# Nanobody variants against a Sapindales ubiquitin-like domain-containing protein

A loop phenylalanine beside an acidic helix marked the binding site on the target, a ubiquitin-like domain-containing protein from Sapindales (possibly one domain of it). The binder was a 121-residue nanobody. All structures and effects were computed, and none was measured experimentally.

Target sequence: MMAMVHFAITGGEVIPEIEMPMFATILDLKETIEEILDVDVARQTLNFSNQVLTNDQTIGHLNLGPFAALGLVVTPLAGQPKFNILVKYINEEINIRVKETTLVVDLKRKLERRCGILTEKITLHRLSKEMEDDFPLSAYYVCEGSEVDMTTKIEPR

Starting nanobody: EVQLVESGGGVVQPGGSLRLSCAASGFAVNKKPMYWYRQAAGIERELIASITRYGNANYVDSVKGRFTISRDNSENTMYLQMNSLRAEDTGLYYCAARIFSRRLPKFIDYWGQGTLVTVSS

Backbone model:
């Protein structure tokens, strides 16, 4: 009998693949998601086959097939507060305030004002997924204290 | 550097008890999910117990009620209390930790070298 079950977490633009023991609970999975995505357990709702999963269910009892995926819905922050994130660029870390509804392009504009790199030359990644301009940061699970990687496009003449 | 060192294995009669220890360095035992595996000769390693960073413990059915996973944060050590041991519990017992590397990004598994438990009449 297989001890670990492999599946994807869908719902946003970052789609992590996770392995969990068959006997692990949905609460255990939410704790793992919090470690990966920084999304507080209390904000997470997990779905499978259009049904909301409860914390005391086990992974093994879901009867997941190959290539299984669980849907993640994140409860929006009340009041849409600003929070701090860490943008990593080369050997530097830039602390910057955002809302989860901030568009990726607007974050690039803030970074241009901070470090002088033109918006169109900035590429941002969240957990190795390139962030697209017209999505909100929440689509990439950006939360208080999240890390975002910045690189620059340098084109030869 | 992450290291895990198991100890406490030995020879015991059926019905007996042993307590295994897993001393960790390079991370705090209360900050990462940790696991006990066992491996009988000629068989793949079997996950038998887990503990989350929040202290939630889970067990496979074959050991539930007989084995208890725990940890001591001040000693940075995880334990496996094994009671009512049976011949089929004989094997090499490993502790493991799964630590998320944000740079890769992926979980990395770290293993101890194992401690032998022999249950024989």
């Amino acid at each position: 009998m297989m001890a670990m079950v492999h599946f994807a977490i869908t719902g946003g633009e970052v789609i992590p693949e996770i392995e969990m023991p068959m006997f692990a609970t949905i609460l255990d999975l939410k704790e793992t998601i919090e470690e990966i995505l920084d999304v507080d357990v209390a904000r997470q709702t997990l779905n499978f086959s259009n049904q909301v999963l409860t914390n005391d269910q086990t992974i093994g009892h879901l009867n997941l097939g190959p290539f299984a995926a669980l849907g993640l819905v994140v409860t929006p922050l009340a009041g849409q507060p600003k929070f701090n994130i860490l943008v990593k660029y080369i050997n530097e870390e830039i602390n910057i305030r955002v809302k989860e509804t901030t568009l990726v392009v607007d974050l690039k504009r803030k970074l241009e004002r901070r470090c002088g790199i033109l918006t169109e030359k900035i590429t941002l990644h969240r957990l190795s997924k390139e962030m697209e301009d017209d999505f909100p940061l929440s689509a990439y699970y950006v939360c208080e204290g999240s890390e975002v990687d910045m690189t620059t496009k340098i084109e030869p003449r | 550097e992450v290291q895990l060192v198991e100890s406490g294995g030995g020879v015991v009669q059926p019905g007996g008890s042993l307590r295994l220890s897993c001393a960790a360095s390079g991370f705090a035992v209360n900050k990462k999910p940790m696991y006990w595996y066992r491996q009988a000769a000629g068989i793949e390693r079997e996950l038998i117990a887990s503990i989350t960073r929040y202290g939630n413990a889970n067990y496979v059915d074959s050991v539930k009620g007989r084995f208890t996973i725990s940890r001591d944060n001040s000693e940075n050590t995880m334990y496996l209390q094994m009671n009512s041991l049976r011949a089929e519990d004989t094997g090499l017992y490993y502790c493991a930790a799964r630590i998320f590397s944000r740079r890769l990004p992926k979980f990395i598994d770290y293993w101890g070298q194992g401690t032998l438990v022999t249950v024989s009449s």

Numbering is sequential along each chain and follows no antibody scheme. Residues belong to the binder unless assigned to the target.

## Round 1: p.Phe100Leu

Phe100 in CDR3 rested against target Glu35, Ile36 and Leu127. With leucine there, predicted binding deteriorated sharply versus the starting design. No reliable pose emerged, and the smaller side chain may have failed to fill the space beside the helix.

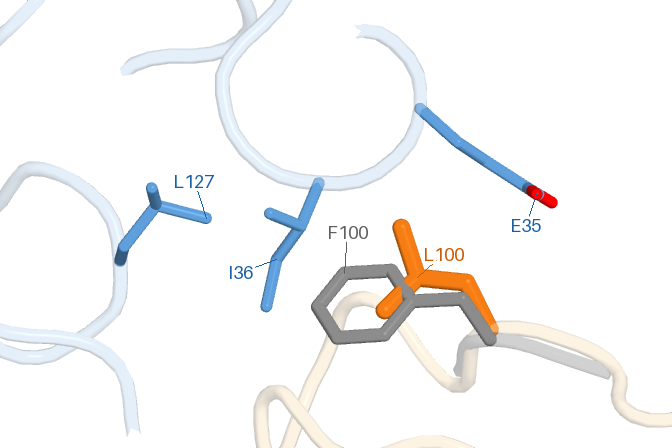
The p.Phe100Leu replacement (old side chain gray, new orange) with target Glu35, Ile36 and Leu127 (blue). Only one of the repeated predictions is pictured each time, with dashes for its possible hydrogen bonds; some don't hold up in repeat predictions, and the text doesn't count them.

## Round 2: p.Tyr35Arg

Tyr35 in CDR1 lay against target Pro21. The binder bearing p.Tyr35Arg was predicted to stick far worse than the running best and could not be placed with confidence. A flexible, charged side chain probably substituted poorly for a ring against proline.

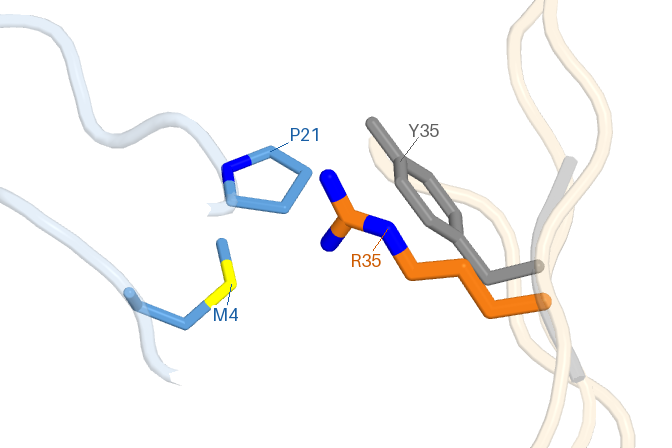
The p.Tyr35Arg replacement with target Met4 and Pro21.

## Round 3: p.Lys32His and p.Asp109Tyr

Lys32 in CDR1 formed a salt bridge with target Glu35, while Asp109 in CDR3 had no stable contact. The prediction suggested that this variant may well bind more tightly, and it became the running best.

His32 hydrogen-bonded to target Glu35, and Tyr109 grazed target Met4. Arg98 gained a hydrogen bond to target Thr32, as did the Phe100 backbone to target Glu35. Removing a negative charge near an acidic site may have helped, but neither replacement was tested alone.

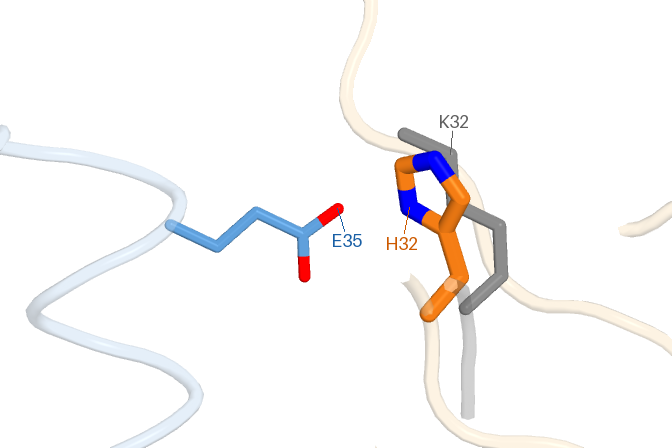
The p.Lys32His replacement with target Glu35.

## Round 4: p.Arg98Glu and p.Leu104Arg

In CDR3, Arg98 packed against and hydrogen-bonded to target Thr32, and Leu104 brushed target Ser128. The pair severely hindered modelled binding, leaving no dependable pose. Repulsion between Glu98 and target Glu19 and Glu35 was a plausible cause, although Arg104 may have contributed.

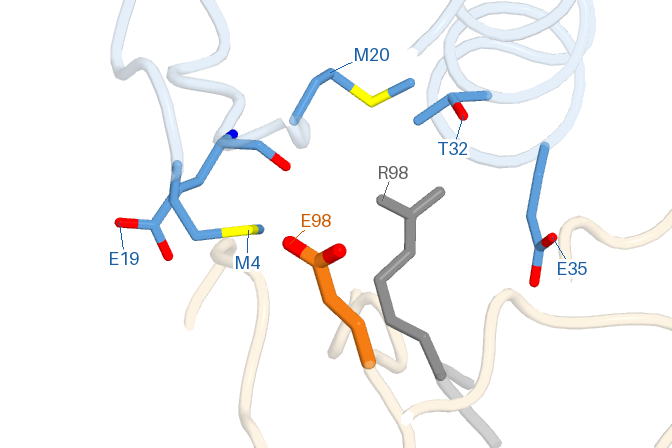
The p.Arg98Glu replacement with target Met4, Glu19, Met20, Thr32 and Glu35.

## Round 5: p.Asn56Met and p.Arg102Tyr

Asn56 in CDR2 hydrogen-bonded to target Glu31. Arg102 in CDR3 bonded to the backbone of target Glu35 and Ile36 and formed a salt bridge with target Asp38, despite lying near the like-charged target Arg126. According to the prediction, the variant bound worse than the running best.

Met56 made no lasting contact, while Tyr102 hydrogen-bonded to target Arg126 and met target Leu127 and Glu147. Relieving the repulsion apparently did not repay the lost polar bonds.

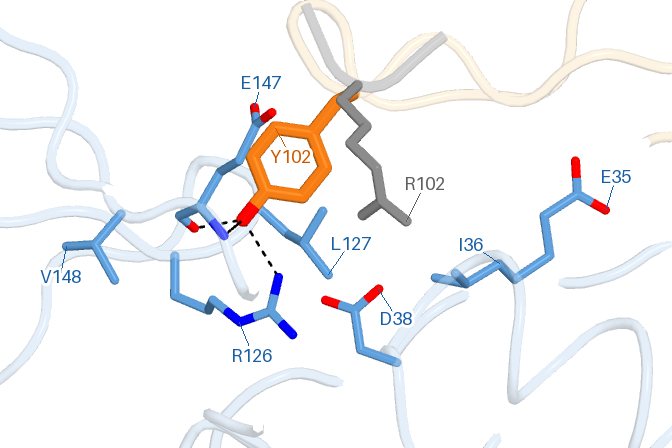
The p.Arg102Tyr replacement with target residues including Asp38, Arg126, Leu127 and Glu147.

## Round 6: p.Thr52Val

Thr52 in CDR2 sat against target Asp28 and hydrogen-bonded to target Glu31. Valine was favorable for predicted binding and was carried forward.

Val52 kept the packing without the hydrogen bond. Tyr109 gained a bond to target Glu19, while Asn56 and the Phe100 backbone lost theirs to target Glu31 and Glu35, respectively. A methyl group may have been cheaper to bury than a hydroxyl, but the contacts alone did not explain the gain.

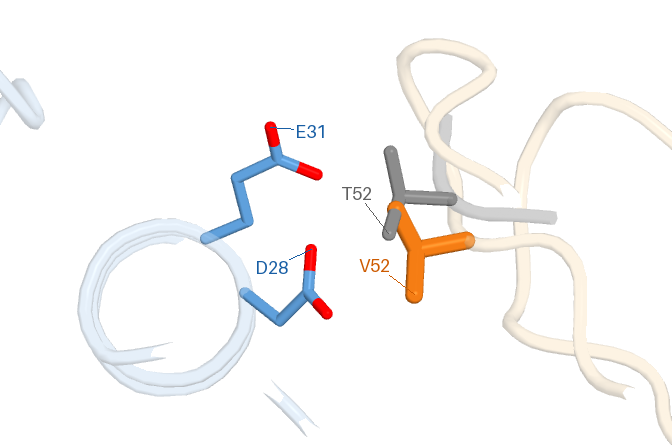
The p.Thr52Val replacement with target Asp28 and Glu31.

## Round 7: p.His32Arg and p.Pro105Ile

His32 hydrogen-bonded to target Glu35, and Pro105 in CDR3 lay on target Leu127 and Ser128. Computed binding deteriorated versus the running best.

Arg32 formed a salt bridge with target Glu35, and Ile105 touched only target Leu127. Arg98 and Arg102 each lost a bond to the target backbone, and Phe100 left target Leu127, so shifts in CDR3 may have outweighed the gains around target Glu35.

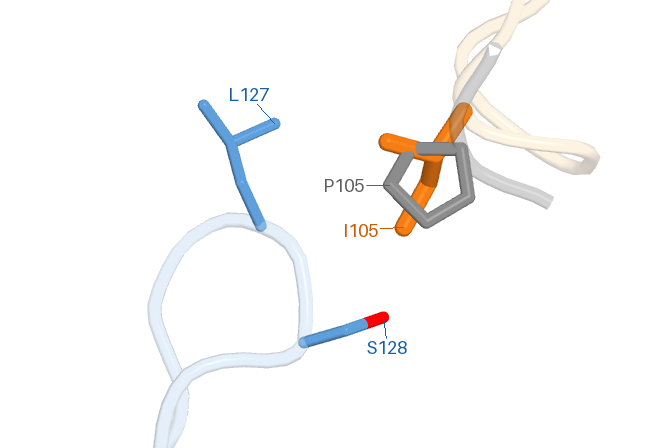
The p.Pro105Ile replacement with target Leu127 and Ser128.

## Round 8: p.Tyr54Asn and p.Asn58Tyr

In CDR2, Tyr54 contacted target Glu31 and Glu34, while Asn58 lay against target Phe23 and hydrogen-bonded to target Asp28. The binder bearing both replacements was expected to stick about as well as the running best, which was retained.

Tyr58 preserved both interactions of Asn58, and Asn54 hydrogen-bonded to target Asp28 and Glu31. These bonds perhaps offset packing lost by Leu47 and Ser50.

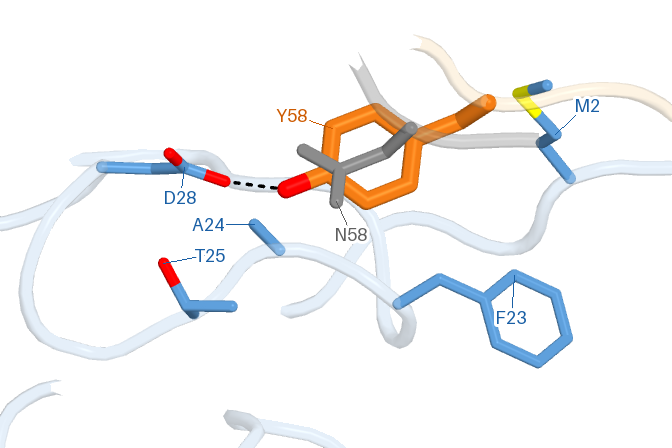
The p.Asn58Tyr replacement with target Met2, Phe23, Ala24, Thr25 and Asp28.

## Round 9: p.Asn58Arg and p.Phe107Met

Asn58 linked target Phe23 and Asp28, and Phe107 in CDR3 covered target Thr32 and Ile36. Modelling indicated that the variant may well bind far less tightly than the running best. Without a trustworthy pose, a poor fit of arginine could not be distinguished from loss of the aromatic ring.

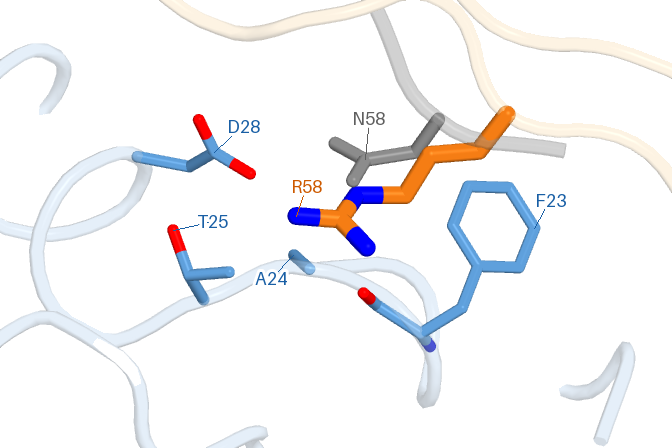
The p.Asn58Arg replacement with target Phe23, Ala24, Thr25 and Asp28.

## Round 10: p.Tyr54Phe and p.Phe100Ile

Tyr54 leaned on target Glu31 and Glu34, and Phe100 on target Glu35, Ile36 and Leu127. These replacements greatly hindered predicted binding, and the pose was uncertain. As in round 1, an aliphatic residue seemed inadequate at position 100, though the missing hydroxyl may also have mattered.

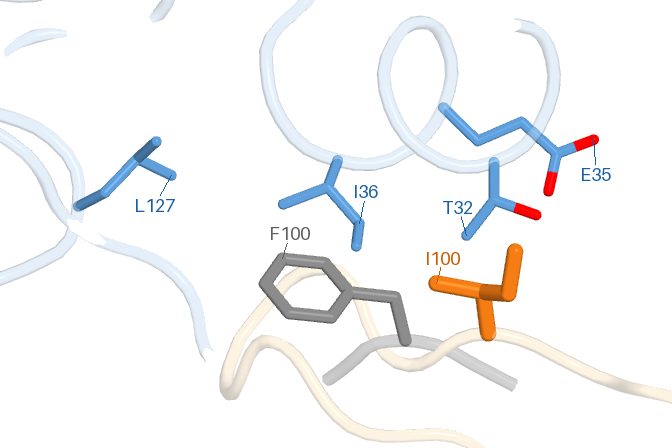
The p.Phe100Ile replacement with target Thr32, Glu35, Ile36 and Leu127.

## Round 11: p.Pro33Val and p.Pro105Val

Pro33 in CDR1 skimmed target Glu35, and Pro105 contacted target Leu127 and Ser128. According to the prediction, the variant bound better, and it became the running best.

Val33 remained peripheral, and Val105 kept target Leu127. Arg53 and Phe107 gained packing against target Glu35, while His32 and Arg98 each lost a hydrogen bond and Phe100 left target Leu127. Removing the prolines may have let the loops settle onto the helix, but neither replacement could be credited separately.

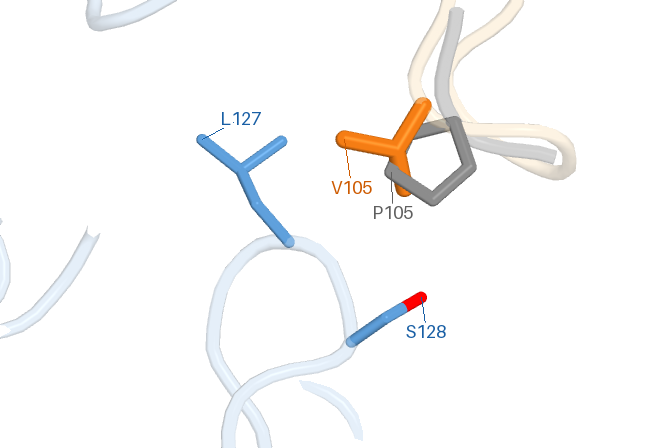
The p.Pro105Val replacement with target Leu127 and Ser128.

## Round 12: p.Tyr54Phe and p.Arg102Ser

Tyr54 now hydrogen-bonded to target Glu34 while resting on target Glu31, and Arg102 held target Asp38 and the backbone at the helix end. The combination was unfavorable for computed binding. Phe54 kept only the packing and Ser102 scarcely reached target Glu147, so lost polar bonds were the likely cost.

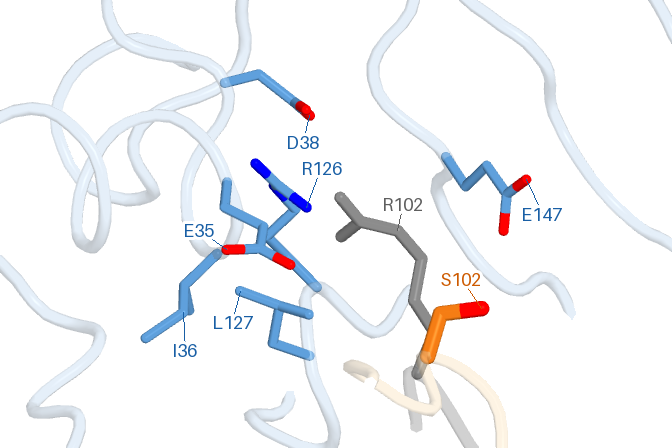
The p.Arg102Ser replacement with target residues including Glu35, Ile36, Asp38 and Glu147.

## Round 13: p.Asn58Ile

Asn58 still touched target Phe23 and hydrogen-bonded to target Asp28. With isoleucine, predicted binding deteriorated steeply versus the running best.

Ile58 packed against target Met2, Phe23 and Ala24 but could not supply the hydrogen bond, and Leu47 and Ser50 lost contact with target Phe23. The branched side chain probably both removed a polar anchor and disturbed its neighbors.

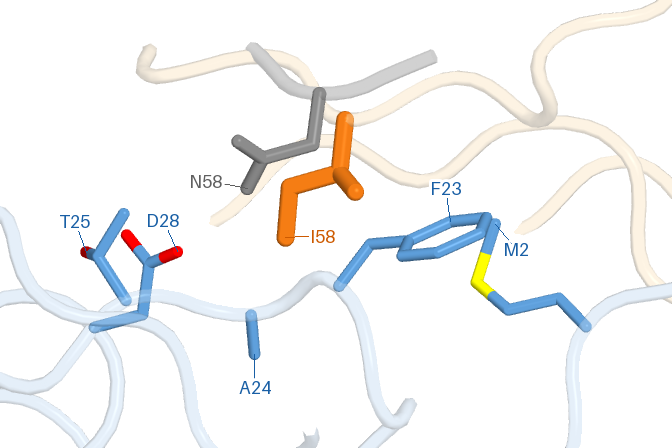
The p.Asn58Ile replacement with target Met2, Phe23, Ala24, Thr25 and Asp28.

## Round 14: p.Val52Tyr and p.Arg102Ser

Val52 contacted target Asp28, and Arg102 engaged target Glu35, Ile36 and Asp38. This binder was predicted to stick about as well as the running best and was not carried forward.

Ser102 made only glancing contacts, but Tyr52 extended to target Met20, and Arg53 gained a salt bridge with target Glu34. These additions may have compensated for the missing arginine.

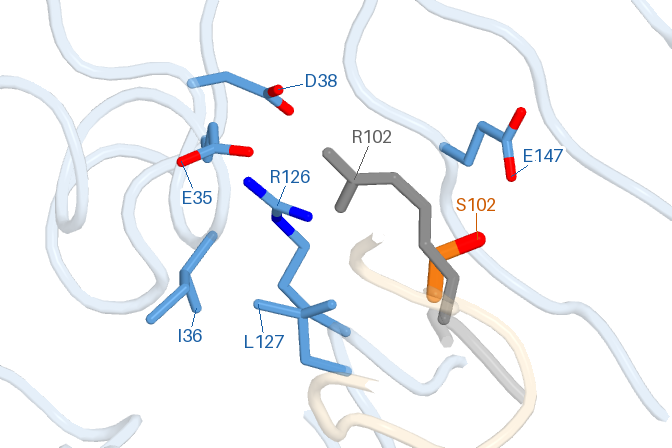
The p.Arg102Ser replacement with target residues including Asp38, Leu127 and Glu147.

## Round 15: p.Tyr54Phe and p.Asn58Asp

Tyr54 and Asn58 hydrogen-bonded to target Glu34 and Asp28, respectively. The computation suggested that the variant may well bind much less tightly than the running best. Both new residues kept the packing but lost the bonds, and Asp58 placed a negative charge beside target Asp28, probably turning attraction into repulsion.

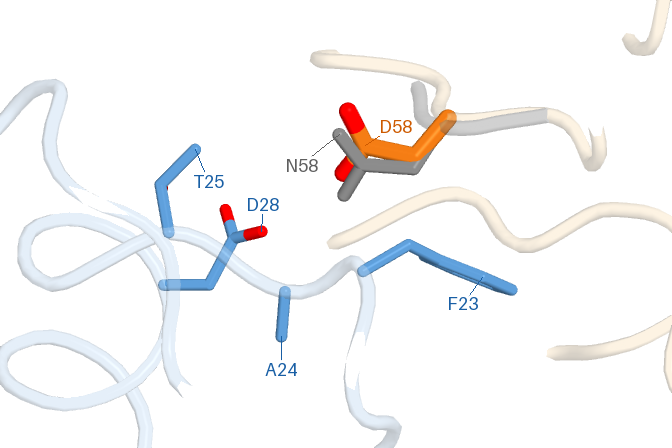
The p.Asn58Asp replacement with target Phe23, Ala24, Thr25 and Asp28.

## Round 16: p.Phe100Tyr and p.Arg102Tyr

Phe100 lay on target Glu35 and Ile36, while Arg102 bonded to their backbone and to target Asp38. The two tyrosines hindered modelled binding.

Tyr100 retained only target Ile36. Tyr102 bonded to the backbone of target Glu35 and touched target Leu127, but offered no salt bridge. Either loss could have accounted for the decline.

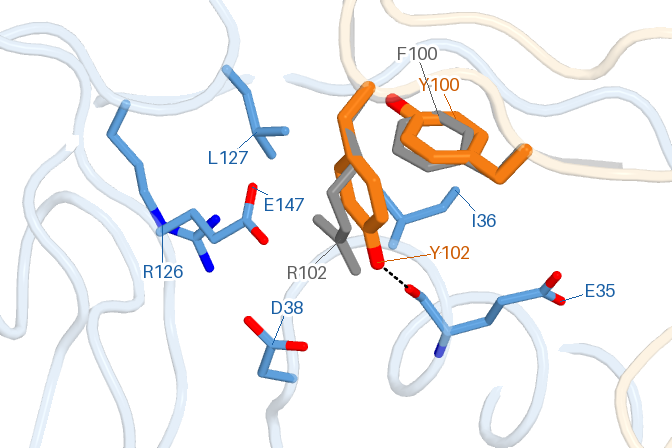
The p.Phe100Tyr and p.Arg102Tyr replacements with target residues including Glu35, Ile36, Asp38 and Leu127.

## Round 17: p.Arg98Thr

Arg98 packed against and hydrogen-bonded to target Thr32 and formed a salt bridge with target Glu35. According to the prediction, the threonine variant bound far worse than the running best. No credible pose remained, presumably because a short, neutral residue could not anchor CDR3 to the acidic helix.

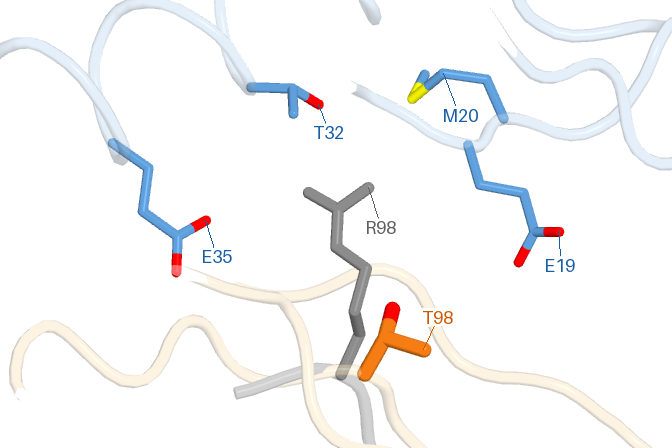
The p.Arg98Thr replacement with target Glu19, Met20, Thr32 and Glu35.

## Round 18: p.Ser50Tyr and p.Tyr59Val

In CDR2, Ser50 sat against target Phe23, which Tyr59 only brushed. The pair was strongly unfavorable for predicted binding.

Tyr50 contacted target Phe23, Ala24 and Asp28 and hydrogen-bonded to that aspartate, while Asn58 lost its own bond to it. The larger ring may have displaced Asn58, or Val59 may have supported the loop less well.

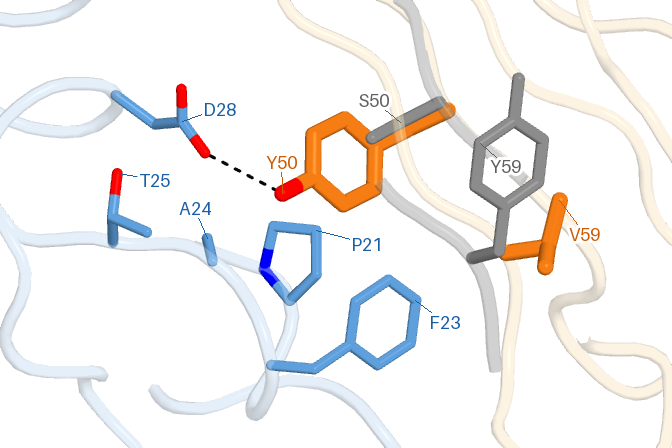
The p.Ser50Tyr and p.Tyr59Val replacements with target Pro21, Phe23, Ala24, Thr25 and Asp28.

## The final design

The best design came from round 11 and carried p.Lys32His, p.Pro33Val, p.Thr52Val, p.Pro105Val and p.Asp109Tyr. Its predicted binding was far better than that of the start, and its interface was modelled with confidence.

Final nanobody: EVQLVESGGGVVQPGGSLRLSCAASGFAVNKHVMYWYRQAAGIERELIASIVRYGNANYVDSVKGRFTISRDNSENTMYLQMNSLRAEDTGLYYCAARIFSRRLVKFIYYWGQGTLVTVSS

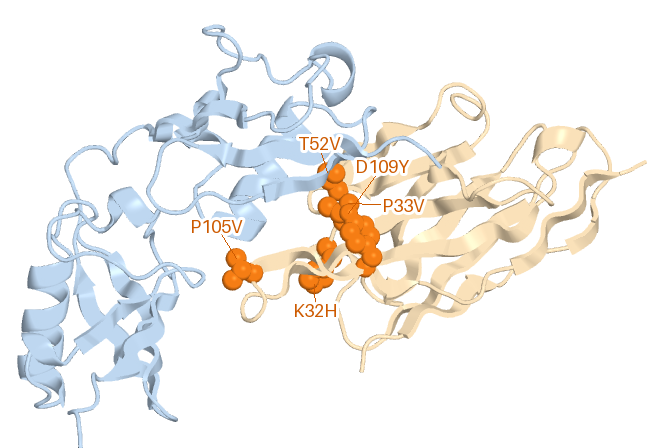
The final complex, with the target pale blue, the binder pale orange and side chains that differ from the start as orange spheres.

## What the target wants from a binder

Along the target's acidic helix, the predictions favored arginine at binder position 98 and phenylalanine at 100, each supported by a single replacement. Phe107, the hydroxyl of Tyr54 and the charge of Arg102 also appeared useful, although these were changed only in pairs. Asn54 was tolerated alongside Tyr58, and Ser102 alongside Tyr52.

Around target Pro21, Phe23 and Asp28, the predictions favored tyrosine at binder position 35, valine over threonine at 52, and probably a small residue at 50, with framework Leu47 and Val60 completing the packing. Position 58 appeared to need a neutral hydrogen-bond donor. His32 with Tyr109, and Val33 with Val105, were favored as pairs.

The predictions argued against acidic residues at binder positions 58 and 98, aliphatic residues at 100, arginine at 35, and trading the hydrogen bond at 58 for extra nonpolar contact.